# Changing a nanobody against the UPF0102 protein EBY57_06105

The target, UPF0102 protein EBY57_06105 from Actinomycetota: MADSYRRGVLAERRVALNYQRCGFVVLERNWRCRAGELDLIVARDSTLVIVEVKWRRSAHFGGPAAAVTETKQSRMRAATAIWLAEHPEWSQRDDVAMRFDVAAVTGGEINILESAF

The starting nanobody, numbered sequentially along its chain: QVQLQESGGGLVQPGGSLRLSCAASGTFIKLLVLGWYRQAPGKERELVASIADEDIPNYAESVEGRFTISRDNVKNTLYLQMNSLKPEDTAMYYCRDLFRGSWGQGTQVTVSS

The predicted pose of the binder on its target:
């Protein structure tokens, strides 16, 4: 298993700790279903956040690196719907606010784009 | 603002079928992640079926194989086809945008022997 896999795991752990320092609890890590995979699901009070973690090993990738493609957004929404079906403690609440964040990890920096899509 | 209106409920015998409708206005339903919930007397609401982008469906175990969720983007309407109905399916049924949390008035389904 390559260094990129281990660095991806470390990036996700760092992002999770960043949310935890802000008062969030981690509900899921690398949750999988037939529609796809969700990197992190975190919650605070009535706020539920699905986080896509994007890690870059080097700066040679061009363009806006934090962008999530339309196809990926669709799969994330579908996976979230499945997760909600399995978690009535969240899907039955009237007061839940949901959002999709992107956490861009480059070297030692974490940049969170809240409500990215 | 998105508005959802349920219809199609009624009284039916065990083994029977019903088709529920959820008419949407204020947006196109293809842009939403929609689901059907139900609430039986004395019970919590439960998600029984959902449909997401590209018509990917999901079902609760209790209704798998008996219920079919679908949508008609031209009519801007979500459907729930309920077959092989059981008394345990008796409930108020609601359609909902899963991410925004708004609840409608619901439509009553009663399955009685």
């Amino acid at each position: 298993m390559a260094d990129s896999y281990r660095r991806g795991v470390l990036a996700e752990r760092r992002v999770a700790l960043n949310y935890q320092r802000c008062g969030f609890v981690v509900l899921e890590r690398n949750w999988r279903c037939r529609a796809g995979e969700l990197d992190l699901i975190v919650a605070r009070d009535s706020t539920l956040v699905i986080v896509e973690v994007k890690w870059r090993r080097s700066a040679h990738f061009g363009g806006p690196a934090a962008a999530v493609t339309e196809t990926k957004q669709s799969r994330m929404r579908a996976a979230t719907a499945i997760w909600l079906a399995e978690h009535p403690e969240w899907s039955q609440r009237d007061d839940v606010a949901m959002r999709f964040d992107v956490a861009a990890v480059t070297g030692g920096e974490i940049n969170i784009l809240e409500s990215a899509f | 603002q998105v508005q959802l209106q349920e219809s199609g409920g009624g009284l039916v015998q065990p083994g029977g079928s019903l088709r529920l409708s959820c008419a949407a206005s204020g947006t196109f339903i293809k842009l939403l992640v929609l689901g059907w919930y139900r609430q039986a007397p004395g019970k919590e609401r439960e998600l029984v079926a959902s449909i997401a982008d590209e018509d990917i469906p999901n079902y609760a175990e209790s209704v798998e194989g008996r219920f079919t969720i679908s949508r008609d983007n031209v009519k801007n309407t979500l459907y729930l086809q309920m077959n092989s109905l059981k008394p345990e399916d008796t409930a108020m049924y609601y359609c909902r945008d899963l991410f925004r949390g708004s609840w409608g008035q619901g439509t009553q389904v009663t399955v009685s022997s």

All structures and outcomes here are computational predictions, and none was measured.

## Trial 1: Ser50Phe

Ser50Phe, in the binder's CDR2, was predicted to impair binding. The serine had only grazed the target's Ala81, and with phenylalanine the complex could not be modelled reliably. There may have been too little room for a ring against this helix.

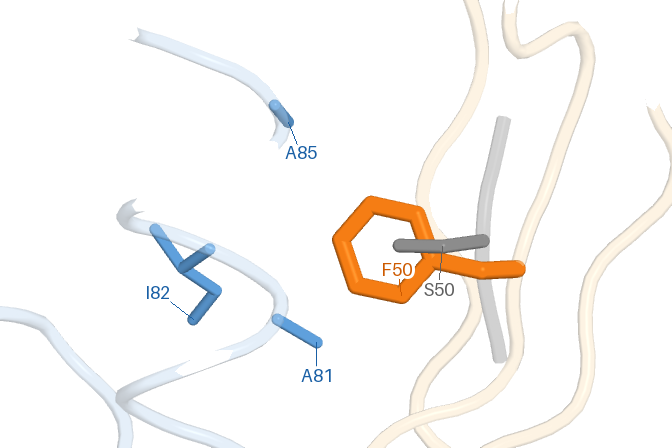
Ser50Phe near the target's Ala81, Ile82 and Ala85, with the old side chain gray, the new one orange and target residues blue. The close-ups each come from a single predicted structure, whose polar contacts are dashed; some don't hold up in repeat predictions, and the text doesn't count them.

## Trial 2: Leu98Thr

In CDR3, Leu98Thr was predicted to be harmful. The leucine had rested against the target's Ala81, whereas the variant's placement was uncertain. Shorter and more polar, threonine probably covered that nonpolar spot poorly.

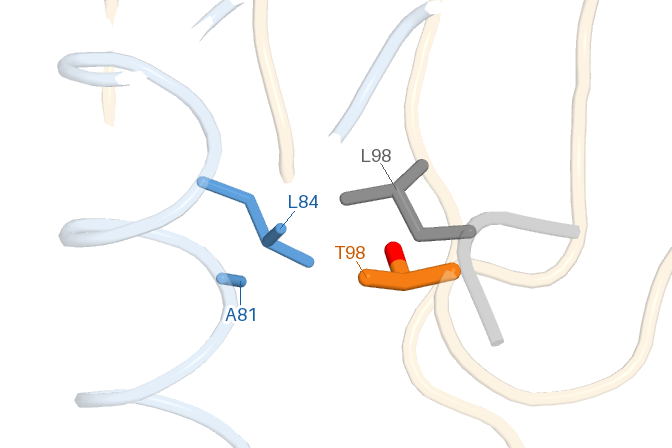
Leu98Thr beside the target's Ala81 and Leu84.

## Trial 3: Asp53Ser and Pro57Gln

Together, these CDR2 changes were predicted to diminish binding. The binder's Asp53 had touched and hydrogen-bonded to the target's Ser74 and formed a salt bridge with its Arg77. The backbone of the binder's Pro57 had hydrogen-bonded to the target's Arg34. The variant had no dependable binding arrangement, and this trial could not divide the blame between the changes.

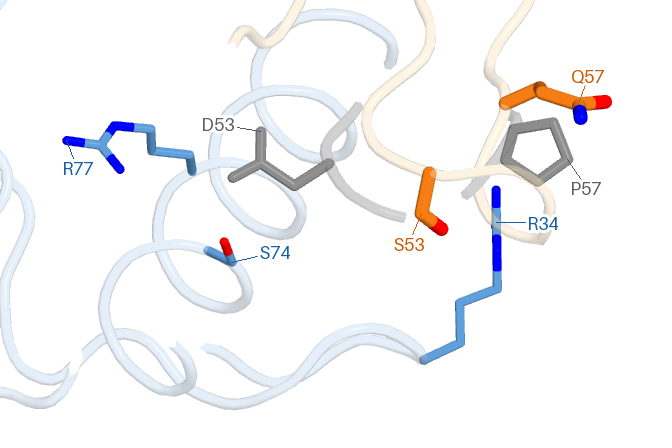
Asp53Ser and Pro57Gln with the target's Arg34, Ser74 and Arg77.

## Trial 4: Ala52Phe

The prediction for Ala52Phe in CDR2 was weaker binding. Alanine had nestled against the target's Ala78, and the phenylalanine variant found no convincing fit. Two alanines in contact leave little space, so crowding was a likely cause.

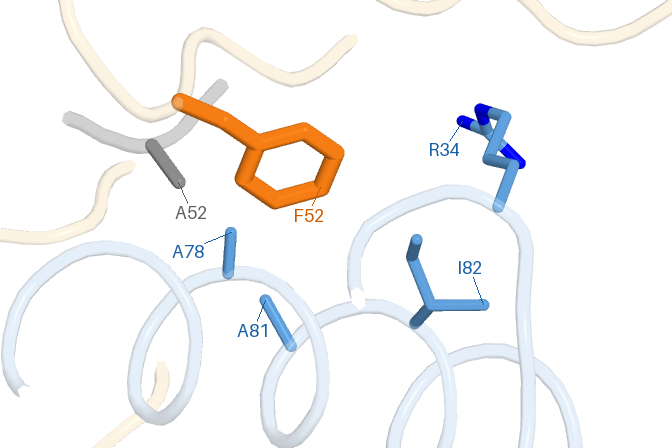
Ala52Phe near the target's Ala78, Ala81 and Ile82.

## Trial 5: Asp53Phe

Asp53Phe was also predicted to be harmful, and the position of the binder became uncertain. Phenylalanine could supply neither the hydrogen bond to the target's Ser74 nor the charge that paired with its Arg77, which suggested that this site needed polar chemistry.

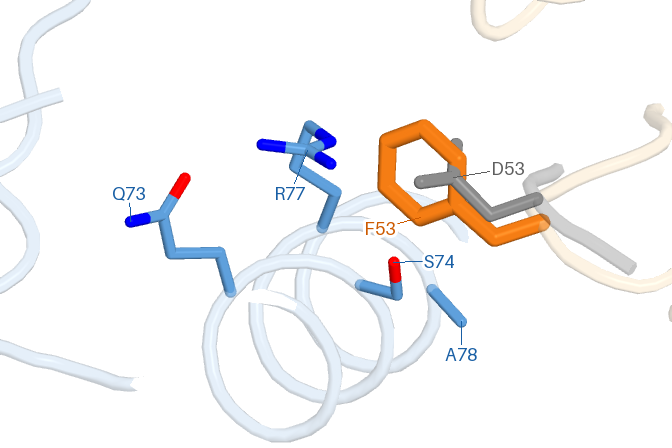
Asp53Phe, with the variant laid onto the earlier design's pose, beside the target's Ser74 and Arg77.

## Trial 6: Phe99Ile

Phe99Ile, in CDR3, was predicted to boost binding greatly. Phenylalanine had lain against the target's Arg77, Thr80, Met98 and Phe100. Isoleucine kept only the Met98 and Phe100 contacts, but its backbone now hydrogen-bonded to that of Met98, in a target strand. Isoleucine branches close to the backbone and favors an extended shape, which may have encouraged this pairing.

Elsewhere, the binder's Arg96 gained hydrogen bonds to the backbone of the target's Asp94 and Val96, and the binder's Val33 reached the target's Ala81. The losses included a salt bridge from the binder's Arg45 to the target's Asp94. This variant became the best design so far.

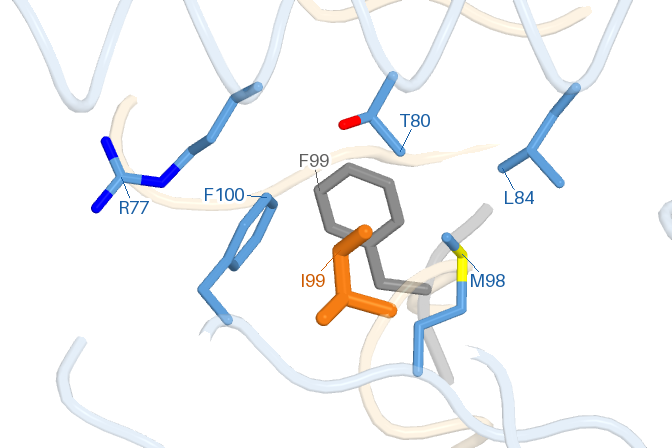
Phe99Ile among the target's Arg77, Thr80, Met98 and Phe100.

## Trial 7: Val33Thr

In CDR1, Val33Thr was predicted to impair binding severely. Valine had sat against the target's Arg77 and Ala81, while the threonine variant could not be placed with confidence. The two side chains are nearly the same shape, so the likely problem was a hydroxyl where a methyl group had suited the surface.

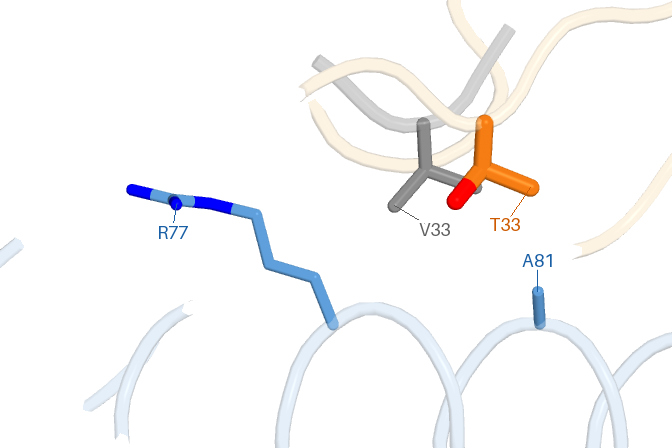
Val33Thr next to the target's Arg77 and Ala81.

## Trial 8: Glu54Leu and Ile56Thr

This pair of CDR2 changes was predicted to improve binding. The binder's Glu54 had made no lasting contact, but leucine settled against the target's Ser74 and Arg75. The binder's Ile56 had brushed the target's Arg34, Ala35 and Ile82, and threonine had no steady partner. The salt bridge from the binder's Arg45 to the target's Asp94 also returned.

Leucine can lie along the nonpolar stem of an arginine, which offered one explanation, though neither change was tested alone. Both were carried forward.

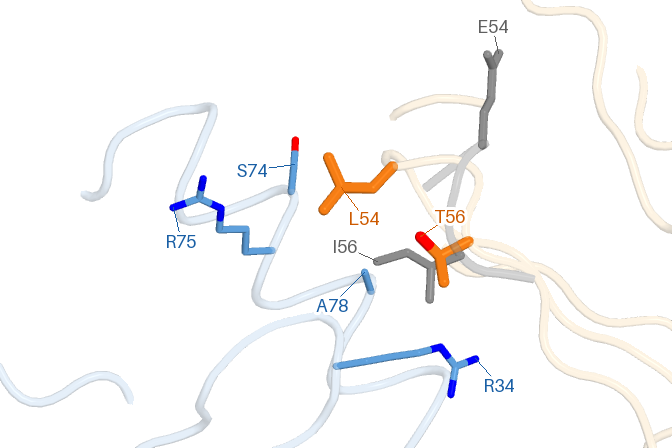
Glu54Leu and Ile56Thr, with the old binder laid onto the new pose, near the target's Arg34, Ser74, Arg75 and Ala78.

## Trial 9: Asp53Ser

Made on its own, Asp53Ser was predicted to be very harmful. Aspartate had still been engaging the target's Ser74 and Arg77, and serine left no trustworthy model of the complex. Polarity alone seemed insufficient, pointing to a need for the negative charge.

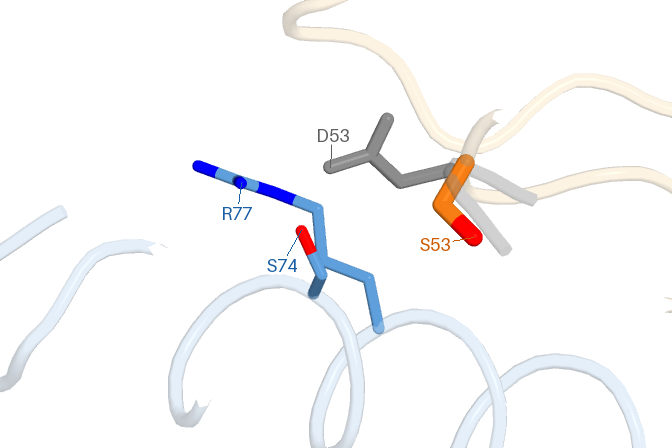
Asp53Ser beside the target's Ser74 and Arg77.

## Trial 10: Val33Ile

Val33Ile was predicted to be helpful. Isoleucine kept valine's contacts with the target's Arg77 and Ala81 and extended to Thr80, although the binder's Ala52 lost touch with the target's Ala78. Together with the threonine result, this suggested a hydrophobic site with room for an extra carbon. The change joined the best design so far.

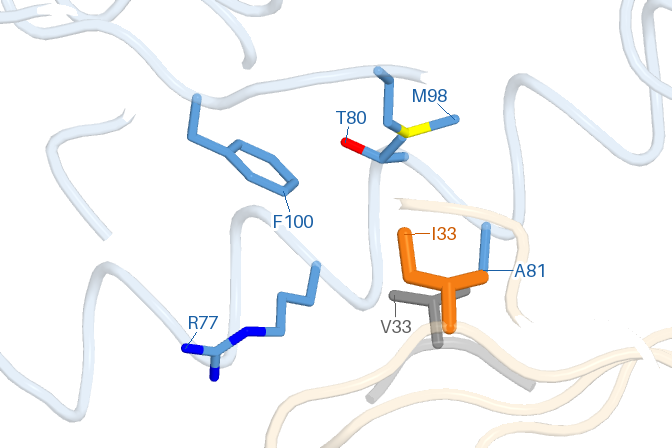
Val33Ile with the target's Arg77, Thr80 and Ala81.

## Trial 11: Asp53Ser

With the binder's Ile33 in place, Asp53Ser was predicted to diminish binding sharply. This time the model showed what went missing: serine still touched the target's Ser74, but the hydrogen bond to it and the salt bridge with the target's Arg77 were gone. Better packing nearby apparently could not replace them.

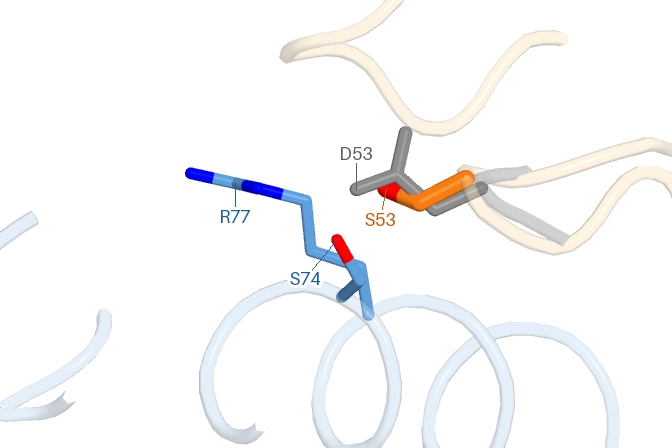
Asp53Ser facing the target's Ser74 and Arg77.

## Trial 12: Leu98Phe

Leu98Phe was predicted to be harmless, leaving binding about the same. By now the leucine lay against the target's Leu84. Phenylalanine kept that contact and added the target's Ser91, while the binder's Trp103 gained contact with the target's Asp94. The site seemed to accept either large hydrophobic residue, but the added contacts brought no clear benefit, and leucine stayed.

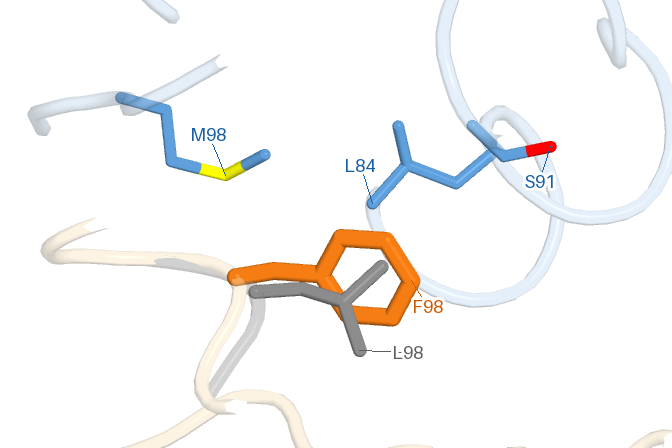
Leu98Phe near the target's Leu84, Ser91 and Met98.

## Trial 13: Arg100Leu

A large drop in binding was predicted for Arg100Leu in CDR3. Arginine and leucine alike only skimmed the target's Ala97, so the contacts did not explain the result.

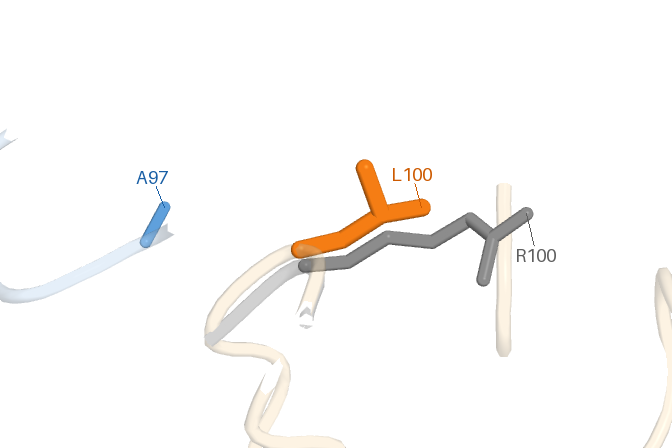
Arg100Leu beside the target's Ala97.

## Trial 14: Ile99Leu

Ile99Leu was predicted to impair binding. Leucine kept both the backbone hydrogen bond with the target's Met98 and the packing against its Met98 and Phe100. The contacts gave no reason for the loss, though leucine, like the original phenylalanine, lacks the branch near the backbone that may suit strand pairing.

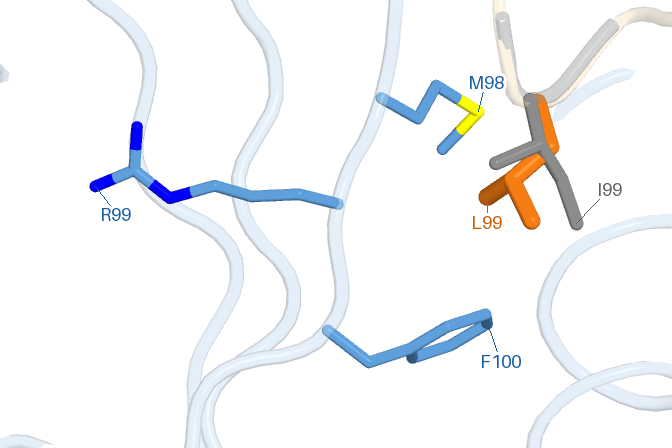
Ile99Leu against the target's Met98, Arg99 and Phe100.

## Trial 15: Ile33Val and Ala52Gly

Combining Ile33Val with Ala52Gly was predicted to be strongly harmful. Valine gave up the contact with the target's Thr80. The binder's Ala52 had been pressed against the target's Arg77, but glycine came only faintly into contact with Arg77, Ala78 and Ala81. The binder's Arg96 also lost a hydrogen bond to the backbone of the target's Ser91.

Valine alone had already compared poorly with isoleucine. The larger loss here hinted that glycine added a cost, perhaps by leaving a gap or loosening the loop.

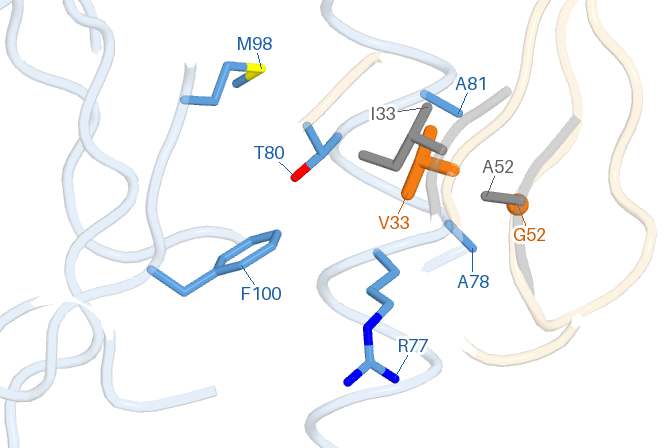
Ile33Val and Ala52Gly with the target's Arg77, Ala78, Thr80 and Ala81.

## Trial 16: Arg96Ile

Arg96Ile, at the base of CDR3, was predicted to weaken binding drastically. The arginine had hydrogen-bonded to the backbone of the target's Ser91, Arg93, Asp94 and Val96, spanning a helix end and the following loop. Isoleucine's side chain cannot donate hydrogen bonds, which probably explained why no reliable complex emerged.

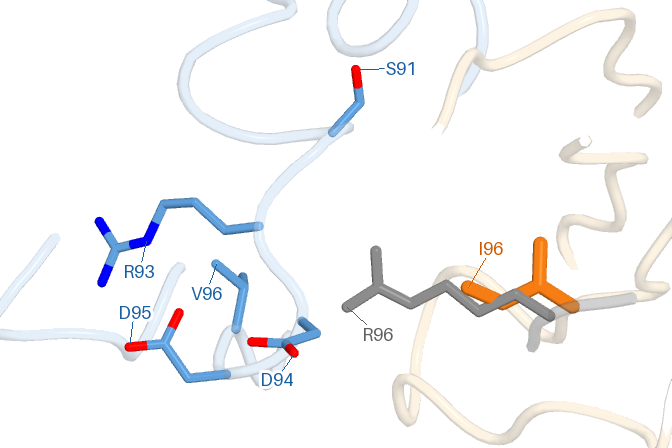
Arg96Ile by the target's Ser91, Arg93, Asp94 and Val96.

## Trial 17: Pro57Thr

Pro57Thr was predicted to boost binding. Threonine, like proline, made only glancing contact with the target's Arg34, and the differences lay elsewhere. The binder's Asp53, Thr56 and Trp103 gained packing against the target's Arg77, Ile82 and Asp94, respectively. Its Ala52, Leu54 and Asn58 lost contact with the target's Arg77, Ser74 and Ile82. Removing proline's rigid ring may have let CDR2 resettle, and the change was kept.

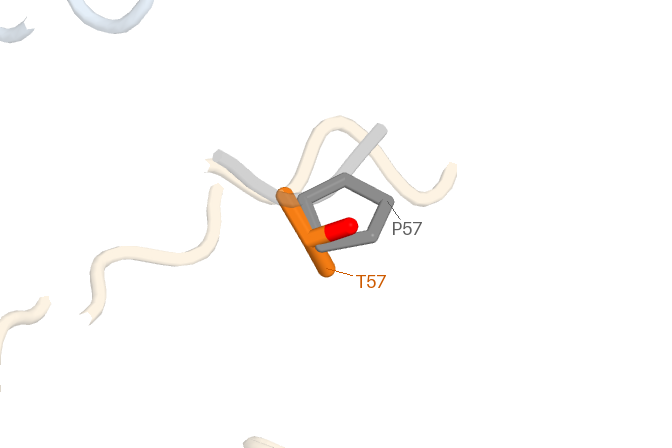
Pro57Thr, with no target residue close enough to be drawn.

## The design with Val33Ile, Glu54Leu, Ile56Thr, Pro57Thr and Phe99Ile

These changes made up the best design overall. It was predicted to bind far better than the starting nanobody, and its interface was modelled with confidence.

Its sequence: QVQLQESGGGLVQPGGSLRLSCAASGTFIKLLILGWYRQAPGKERELVASIADLDTTNYAESVEGRFTISRDNVKNTLYLQMNSLKPEDTAMYYCRDLIRGSWGQGTQVTVSS

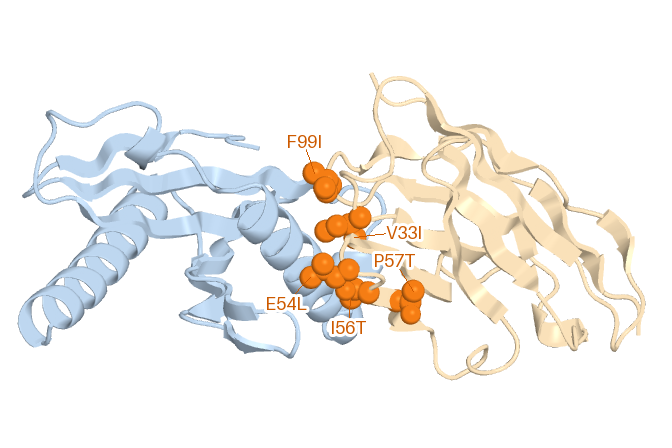
The whole final complex, with the target pale blue, the binder pale orange and the side chains that differ from the start as orange spheres.

## What this target wants from a binder

Along the target's helix from Ser74 to Ala85, the predictions favored a negative charge surrounded by hydrophobic packing. The binder's Asp53 paired with the target's Arg77 and Ser74, and its Ile33 covered the target's Arg77, Thr80 and Ala81. Binder position 98 took leucine or phenylalanine against the target's Leu84. The binder's Leu54 and Thr56, favored as a pair, ended up on the target's Arg75 and on its Ala78 and Ile82, respectively. Threonine was preferred to proline at binder position 57, probably for an indirect reason.

Beyond the helix, the predictions favored binders that engaged the target's backbone. The binder's Ile99 paired with the target's Met98 and packed against its Phe100. The binder's Arg96 bonded along the target's Ser91 to Val96 stretch, supported by the framework residues Tyr37 and Trp103.

In the binder, the predictions argued against phenylalanine at 50 or 52, threonine at 33 or 98, leucine or phenylalanine at 99, and possibly glycine at 52. They also favored keeping Asp53, Arg96 and Arg100, even though the last had almost no contact with the target.